Interviewer: The target is a helix-turn-helix protein from Bacillota: MIQERKVHENVELIRVAKGVTKKYIADKLGLSLQGYRHIGNGAVSLDVERLKIIADALGEDVKIFFKSELTDEVINRINNSIHNK

The starting minibinder is: SEEEDPERVARNEALLRELLQDFIDDVKAGELSKADVRAMIEQAKDVGPGSPYYERMKAIVDAYLRELQ

Predicted structure:
């Protein structure tokens, strides 16, 4: 149960950790803000094309979203960067 | 079994194949385990062009992983 998050959940964790707005991602995808909200909460499924656009917008390799351990490594890197001045 | 735009479906299938090959390359490099990639492929069924393409792609990757040393 707590071993692995869904792809859309890992996307949202990275977006939040990087301080990127949902509006910014929606614009990159050519979607309304509400359209992105449905993707972020899992109500509308992602496809690989959209996922690659999101990864590019967030500056990360798309593969991290498929493995929560990889997502967590990126989050830890971001948090360490913020705390290490 | 309803299909969306066939061109969009084909693009997403090609992108999924490319992604799965990248996962396999990471196994060859020792950066991911076979078990990691199998779990990542299971997550990919919620992404991409749909159930029939997922099952075919999963079968292909499982075959690749069985052949790796």
């Amino acid at each position: 149960m707590i071993q692995e998050r869904k792809v859309h959940e890992n996307v949202e964790l990275i977006r939040v950790a990087k301080g990127v707005t949902k509006k910014y991602i929606a614009d990159k995808l050519g979607l309304s803000l509400q359209g992105y909200r449905h993707i972020g909460n899992g109500a509308v499924s992602l496809d690989v094309e959209r996922l690659k656009i999101i990864a590019d917008a967030l500056g990360e390799d798309v593969k991290i979203f498929f493995k929560s351990e990889l997502t967590d490594e990126v989050i830890n890197r971001i948090n360490n960067s913020i705390h290490n001045k | 079994s309803e299909e969306e735009d066939p061109e969009r479906v084909a693009r997403n299938e090609a992108l999924l194949r490319e992604l799965l090959q990248d996962f396999i390359d990471d196994v060859k490099a020792g950066e991911l385990s076979k078990a990691d990639v199998r779990a990542m492929i299971e997550q990919a069924k919620d992404v991409g062009p749909g159930s029939p393409y997922y099952e075919r792609m999963k079968a292909i990757v499982d075959a690749y992983l069985r052949e790796l040393q």

Designer: All structures and binding outcomes here are computer predictions, not measurements.

Interviewer: What happens with glutamine in place of the binder's Asp46, on helix 2?

Designer: The aspartate only grazes the target's Lys6, Ser45 and Leu46. With glutamine, computed binding goes up, and this design becomes the reference. Gln46 rests against the target's Lys6 and Val7 and hydrogen-bonds to the Val7 backbone. Its extra length and an amide that can donate a hydrogen bond probably make this possible.

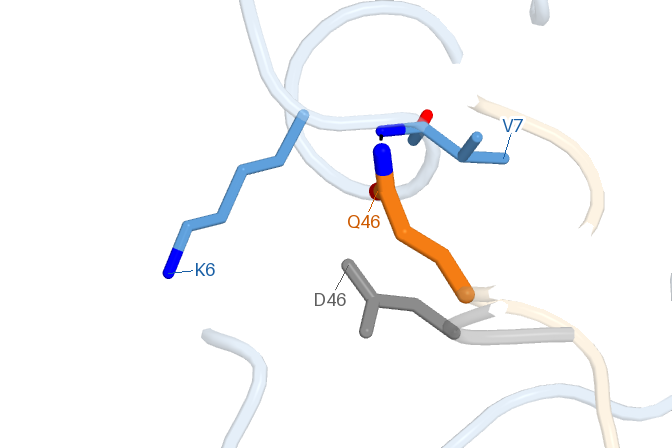
Glutamine in place of binder Asp46, with the old side chain gray, the new one orange, and target Lys6 and Val7 blue. Here and below, any dashes link polar atoms that lie close in one sampled model; the text goes by what most predictions agree on, which may be fewer bonds.

Interviewer: And tyrosine in place of the binder's Ala44, on the same helix?

Designer: The alanine sits against the target's Phe66. The modelled interaction gets much weaker. Tyrosine touches target Val48 as well as Phe66, but binder Met40 loses target Leu70, and binder Gln46 loses target Lys6. The ring seems too bulky to fit without disturbing its neighbours.

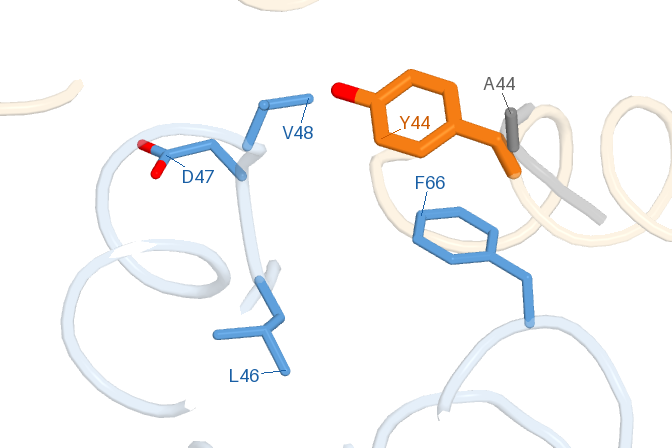
Tyrosine in place of binder Ala44, with target Leu46, Asp47, Val48 and Phe66.

Interviewer: What about isoleucine in place of the binder's Met40?

Designer: This helix 2 methionine lies against the target's Lys63, Phe66, Lys67 and Leu70. Computed binding goes down sharply. Isoleucine keeps only Phe66 and Lys67, which suggests that a shorter, branched side chain cannot span the patch as flexible methionine does.

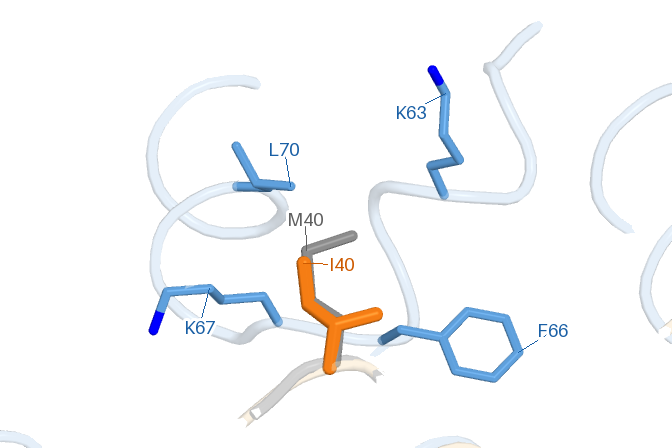
Isoleucine in place of binder Met40, with target Lys63, Phe66, Lys67 and Leu70.

Interviewer: Suppose the binder has glutamate in place of Met40, asparagine in place of Gln43 and valine in place of Ala44.

Designer: All three originals touch the target's Phe66, and Gln43 also meets target Glu4 and the Arg5 backbone. The modelled interaction gets weaker. Glutamate misses target Lys63 and Leu70, asparagine hydrogen-bonds to Glu4 and the Phe66 backbone instead of Arg5, and valine stays on Phe66. Reduced nonpolar contact may matter, but the effects cannot be separated.

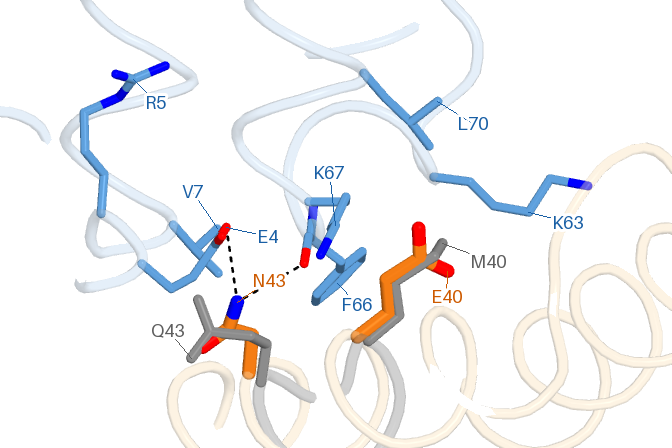
Asparagine in place of binder Gln43 and glutamate in place of Met40, with target residues including Glu4, Arg5 and Phe66.

Interviewer: How does isoleucine in place of the binder's Ala39 fare?

Designer: That alanine, on helix 2, has no lasting contact with the target. Computed binding goes up, so Ile39 joins Gln46 in the reference. It reaches the target's Glu4 and Lys67, probably using the hydrocarbon stretches of those charged side chains as a packing surface. A salt bridge also appears between binder Glu18 and target Lys52.

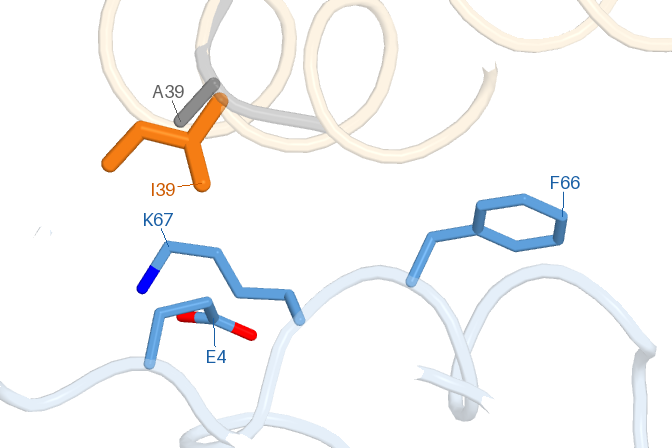
Isoleucine in place of binder Ala39, with target Glu4, Phe66 and Lys67.

Interviewer: What of a binder with tyrosine in place of Leu16, isoleucine in place of Leu19 and arginine in place of Val47?

Designer: On helix 1, Leu16 touches target Val48 and Leu19 touches target Phe66. Val47, on helix 2, meets target Leu46 and Phe66. The modelled interaction becomes far weaker. Tyrosine and isoleucine keep the old partners, the latter adding target Val62, but arginine merely brushes target Ser45. A long, charged residue plausibly suits this nonpolar spot poorly, though it is not tested alone.

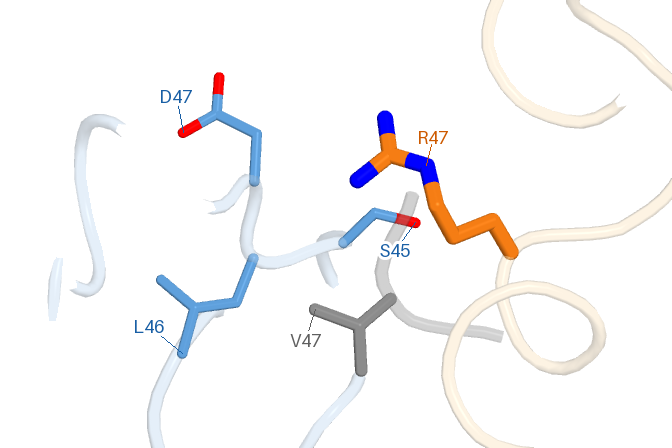
Arginine in place of binder Val47, with target Ser45, Leu46 and Asp47, and the old binder overlaid on the new pose.

Interviewer: And serine in place of the binder's Asp5, tyrosine in place of Arg8 and phenylalanine in place of Leu16?

Designer: Asp5, in a loop, has no stable partner. Arg8, on helix 1, forms a salt bridge with target Asp47 but lies near the positive target Arg50, while Leu16 touches target Val48. The modelled interaction gets stronger, and all three substitutions enter the reference. Ser5 stays free, Tyr8 hydrogen-bonds to Asp47, and Phe16 rests on Val48. Less charge repulsion or a broader nonpolar surface could explain the gain, but the credit belongs to the set.

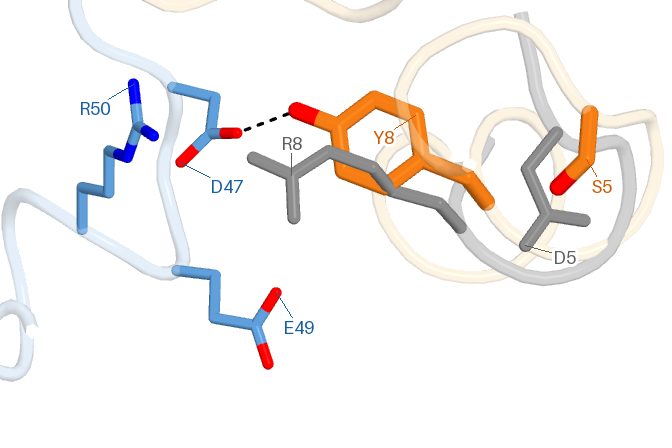
Tyrosine in place of binder Arg8 and serine in place of Asp5, with target Asp47, Glu49 and Arg50.

Interviewer: What does glutamate in place of the binder's Pro52 do?

Designer: This loop proline makes no regular contact with the target. Computed binding goes down. Glutamate makes none either, so the contacts do not explain the result. Proline's rigidity may help shape the loop.

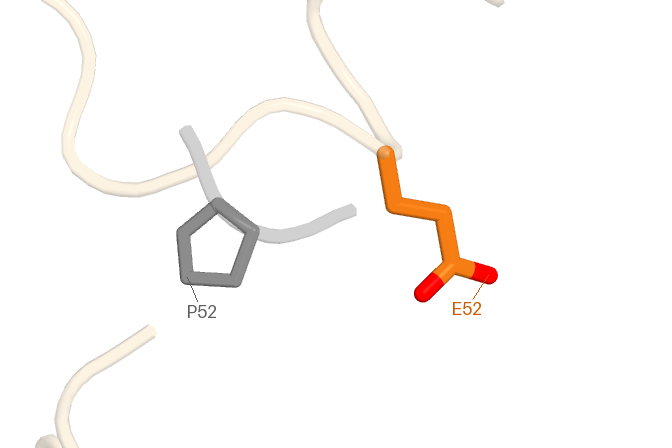
Glutamate in place of binder Pro52, with the old binder overlaid on the new pose and no target residue close enough to show.

Interviewer: Take the binder with tyrosine in place of Asp36, alanine in place of Met40 and isoleucine in place of Ala44.

Designer: Asp36, on helix 2, pairs with target Lys67, although it is near the negative target Glu69. Met40 spans its patch from target Lys63 to Leu70, and Ala44 meets target Phe66. Computed binding goes down a long way. Tyrosine touches Lys67 without a salt bridge, the other two touch only Phe66, and binder Gln46 lets go of target Val7. Several losses probably add up.

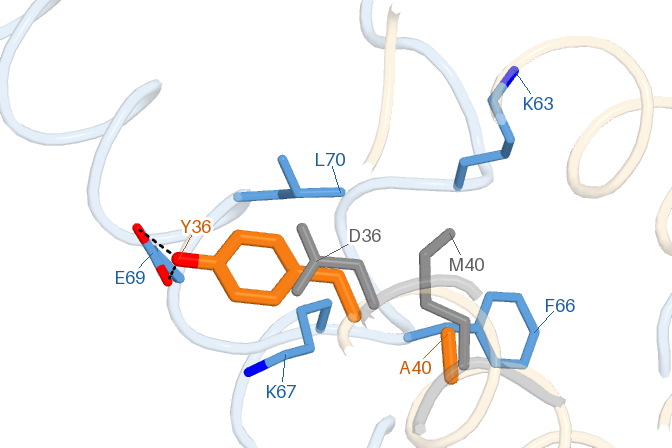
Tyrosine in place of binder Asp36 and alanine in place of Met40, with target Lys63, Phe66, Lys67, Glu69 and Leu70.

Interviewer: How about arginine in place of the binder's Lys45?

Designer: The lysine is on helix 2, without a consistent target partner. Computed binding is essentially unchanged, and the reference keeps lysine. Arginine finds no partner either and preserves the charge, which likely explains the indifference.

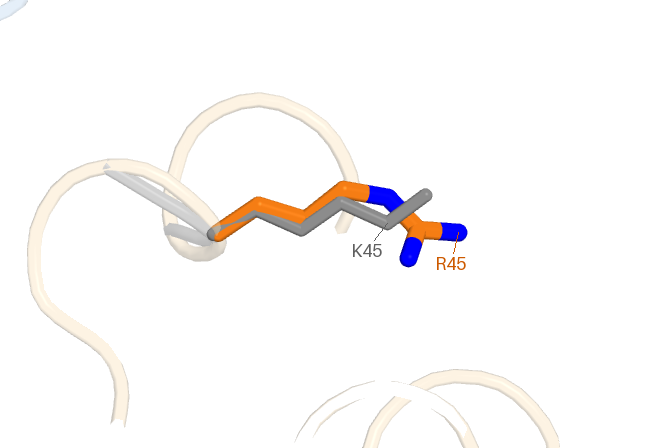
Arginine in place of binder Lys45, with no target residue near enough to draw.

Interviewer: What follows from phenylalanine in place of the binder's Arg11, serine in place of Leu32 and isoleucine in place of Val47?

Designer: Arg11, on helix 1, forms a salt bridge with target Glu49, and the loop residue Leu32 skims target Lys63. Val47 now nestles against target Leu46, Asp47, Val48 and Phe66. The modelled interaction gets much weaker. Phenylalanine hardly reaches Glu49, serine has no partner, and isoleucine keeps valine's contacts. The lost salt bridge is a reasonable suspect, though the other substitutions may contribute.

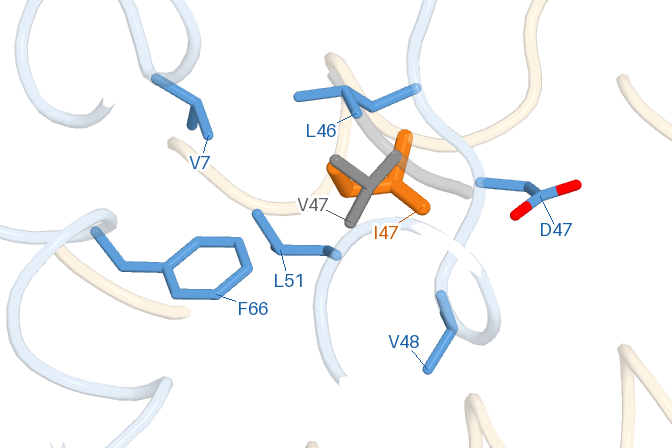
Isoleucine in place of binder Val47, with target residues including Leu46, Asp47, Val48 and Phe66.

Interviewer: And valine in place of the binder's Glu3, lysine in place of Asn12 and tyrosine in place of Phe23?

Designer: Glu3, in a loop, forms a salt bridge with target Arg50. On helix 1, Asn12 touches target Asp47, and Phe23 lies against target Lys63 and Phe66. Computed binding goes down steeply. The predicted placement of this binder is too uncertain to read contacts from, so the cause remains open.

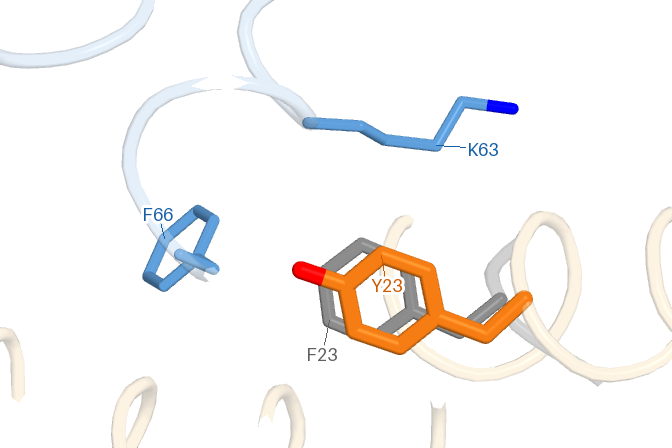
Tyrosine in place of binder Phe23, with target Lys63 and Phe66.

Interviewer: What about lysine in place of the binder's Arg66?

Designer: That arginine, on helix 3, does not engage the target. The modelled interaction stays about level, and the reference stands. Lysine is equally uninvolved, so exchanging positive residues here probably matters little.

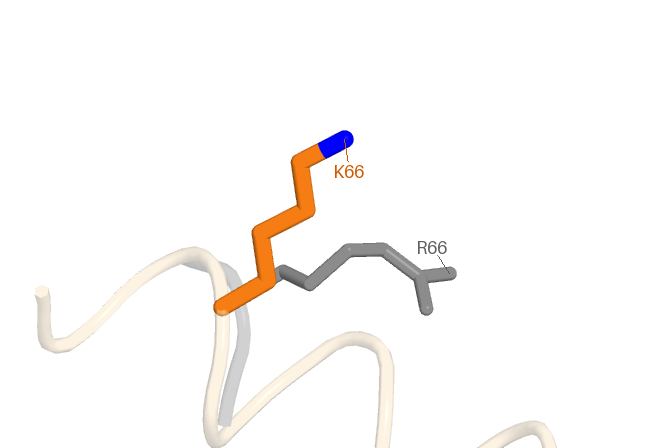
Lysine in place of binder Arg66, with no target residue within drawing range.

Interviewer: Suppose the binder has tryptophan in place of Leu19, serine in place of Asp36 and arginine in place of Val47.

Designer: Leu19 and Val47 both contact target Phe66, and Asp36 pairs with target Lys67. The modelled interaction is far weaker, and no reliable arrangement of the complex emerges. Both designs with arginine at binder position 47 fall heavily, which makes it suspect, but crowding by tryptophan or the removed negative charge could also be responsible.

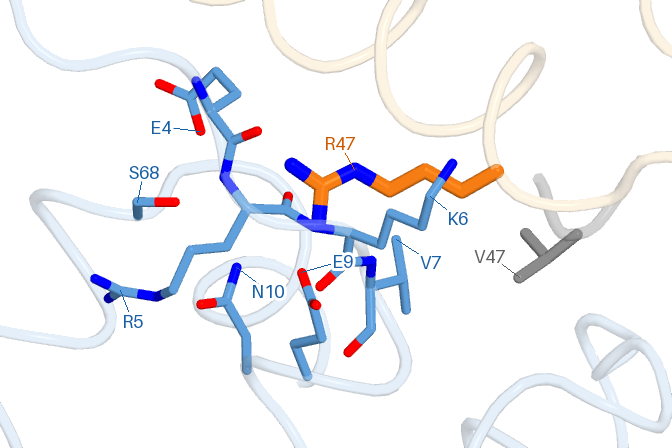
Arginine in place of binder Val47, with the variant overlaid on the earlier design's pose and target residues including Glu4, Arg5, Lys6 and Val7.

Interviewer: What happens with asparagine in place of the binder's Gln46?

Designer: The glutamine lies against target Lys6 and Val7 and hydrogen-bonds to the Val7 backbone. Computed binding goes down sharply. Asparagine only brushes target Ser45 and Leu46, much like the original aspartate. It has glutamine's amide on a chain one carbon shorter, so reach appears to matter here, beyond simply removing a charge.

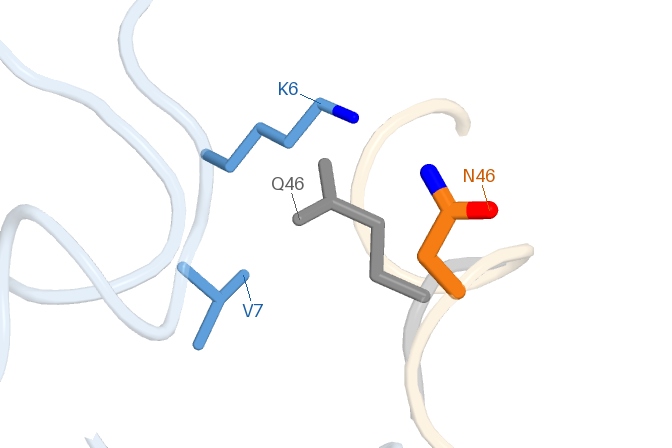
Asparagine in place of binder Gln46, with target Lys6 and Val7.

Interviewer: And glutamine in place of the binder's Glu18?

Designer: This helix 1 glutamate forms a salt bridge with target Lys52. Computed binding holds roughly steady, and Glu18 stays in the reference. Glutamine has no lasting target contact, so the bridge seems to contribute little, perhaps because water competes for both charges.

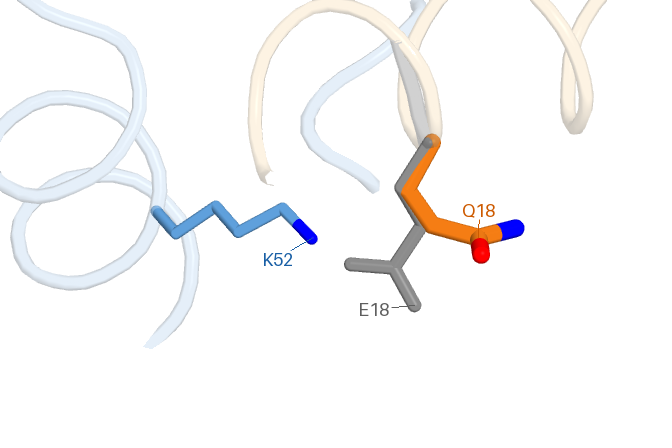
Glutamine in place of binder Glu18, with target Lys52.

Interviewer: How does the binder do with asparagine in place of Tyr8, serine in place of Asn12 and glutamine in place of Met40?

Designer: Tyr8 and Asn12 both meet target Asp47, while Met40 covers target Lys63, Phe66, Lys67 and Leu70. The modelled interaction gets weaker. Asparagine and serine lose Asp47. Glutamine keeps Phe66 and hydrogen-bonds to the Lys63 backbone, but gives up Lys67 and Leu70. Thinner contact at either site could account for the decline.

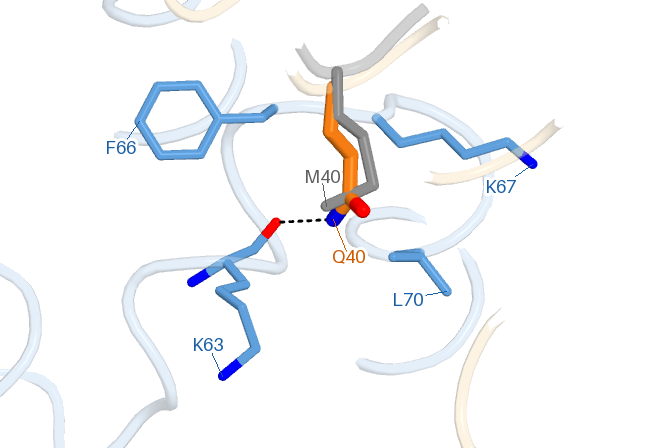
Glutamine in place of binder Met40, with target Lys63, Phe66, Lys67 and Leu70.

Interviewer: What does tryptophan in place of the binder's Phe23 do?

Designer: The phenylalanine rests on target Lys63 and Phe66. Computed binding goes down. Tryptophan keeps both partners, but binder Met40 loses target Leu70, so the larger ring may disturb the packing beside it.

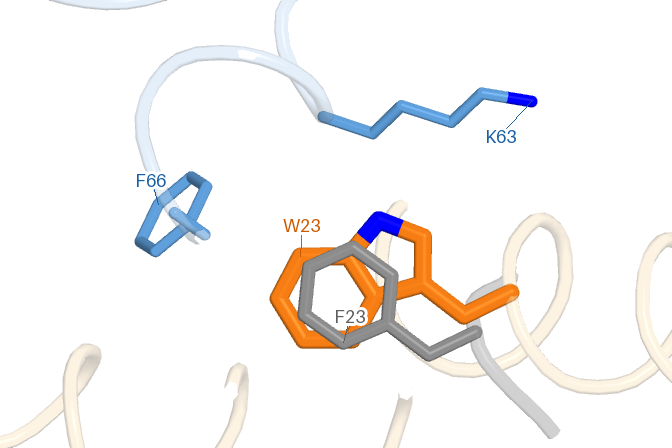
Tryptophan in place of binder Phe23, with target Lys63 and Phe66.

Interviewer: Which design is best overall?

Designer: It is the binder carrying Ser5, Tyr8, Phe16, Ile39 and Gln46, whose modelled interaction is far stronger than at the start: SEEESPEYVARNEALFRELLQDFIDDVKAGELSKADVRIMIEQAKQVGPGSPYYERMKAIVDAYLRELQ

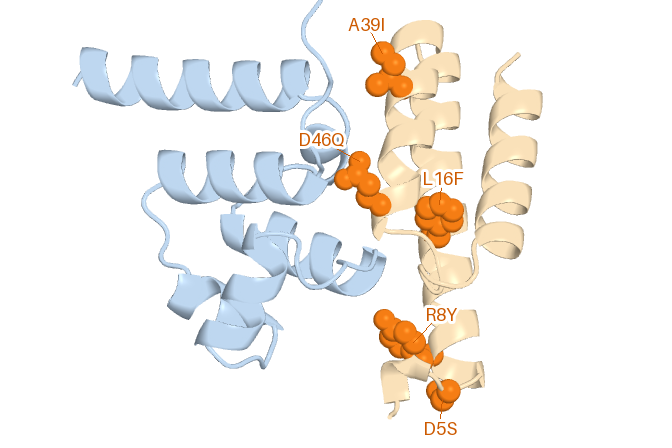
The final complex, with the target pale blue, the binder pale orange, and side chains that differ from the start as orange spheres.

Interviewer: So what does this target want from a binder?

Designer: The predictions favor a closely fitted nonpolar face over the target's Val48 and Phe66, supplied by binder Leu15, Phe16, Leu19, Phe23, Met40, Ala44 and Val47. Single substitutions in the binder give the clearest preferences: flexible methionine at 40, small alanine at 44, phenylalanine over tryptophan at 23, isoleucine over alanine at 39, and glutamine at 46, long enough to reach the target's Val7 backbone. They also favor keeping the binder's loop proline at 52.

Around that face, the favored design pairs binder Glu3, Arg11, Asp26 and Asp36 with target Arg50, Glu49, Lys63 and Lys67, respectively, and offers a neutral hydrogen bond from binder Tyr8 to target Asp47, though none of these is tested alone. In the binder, the predictions argue against added bulk at 23 or 44, shorter side chains at 40 or 46 and, less certainly, arginine at 47.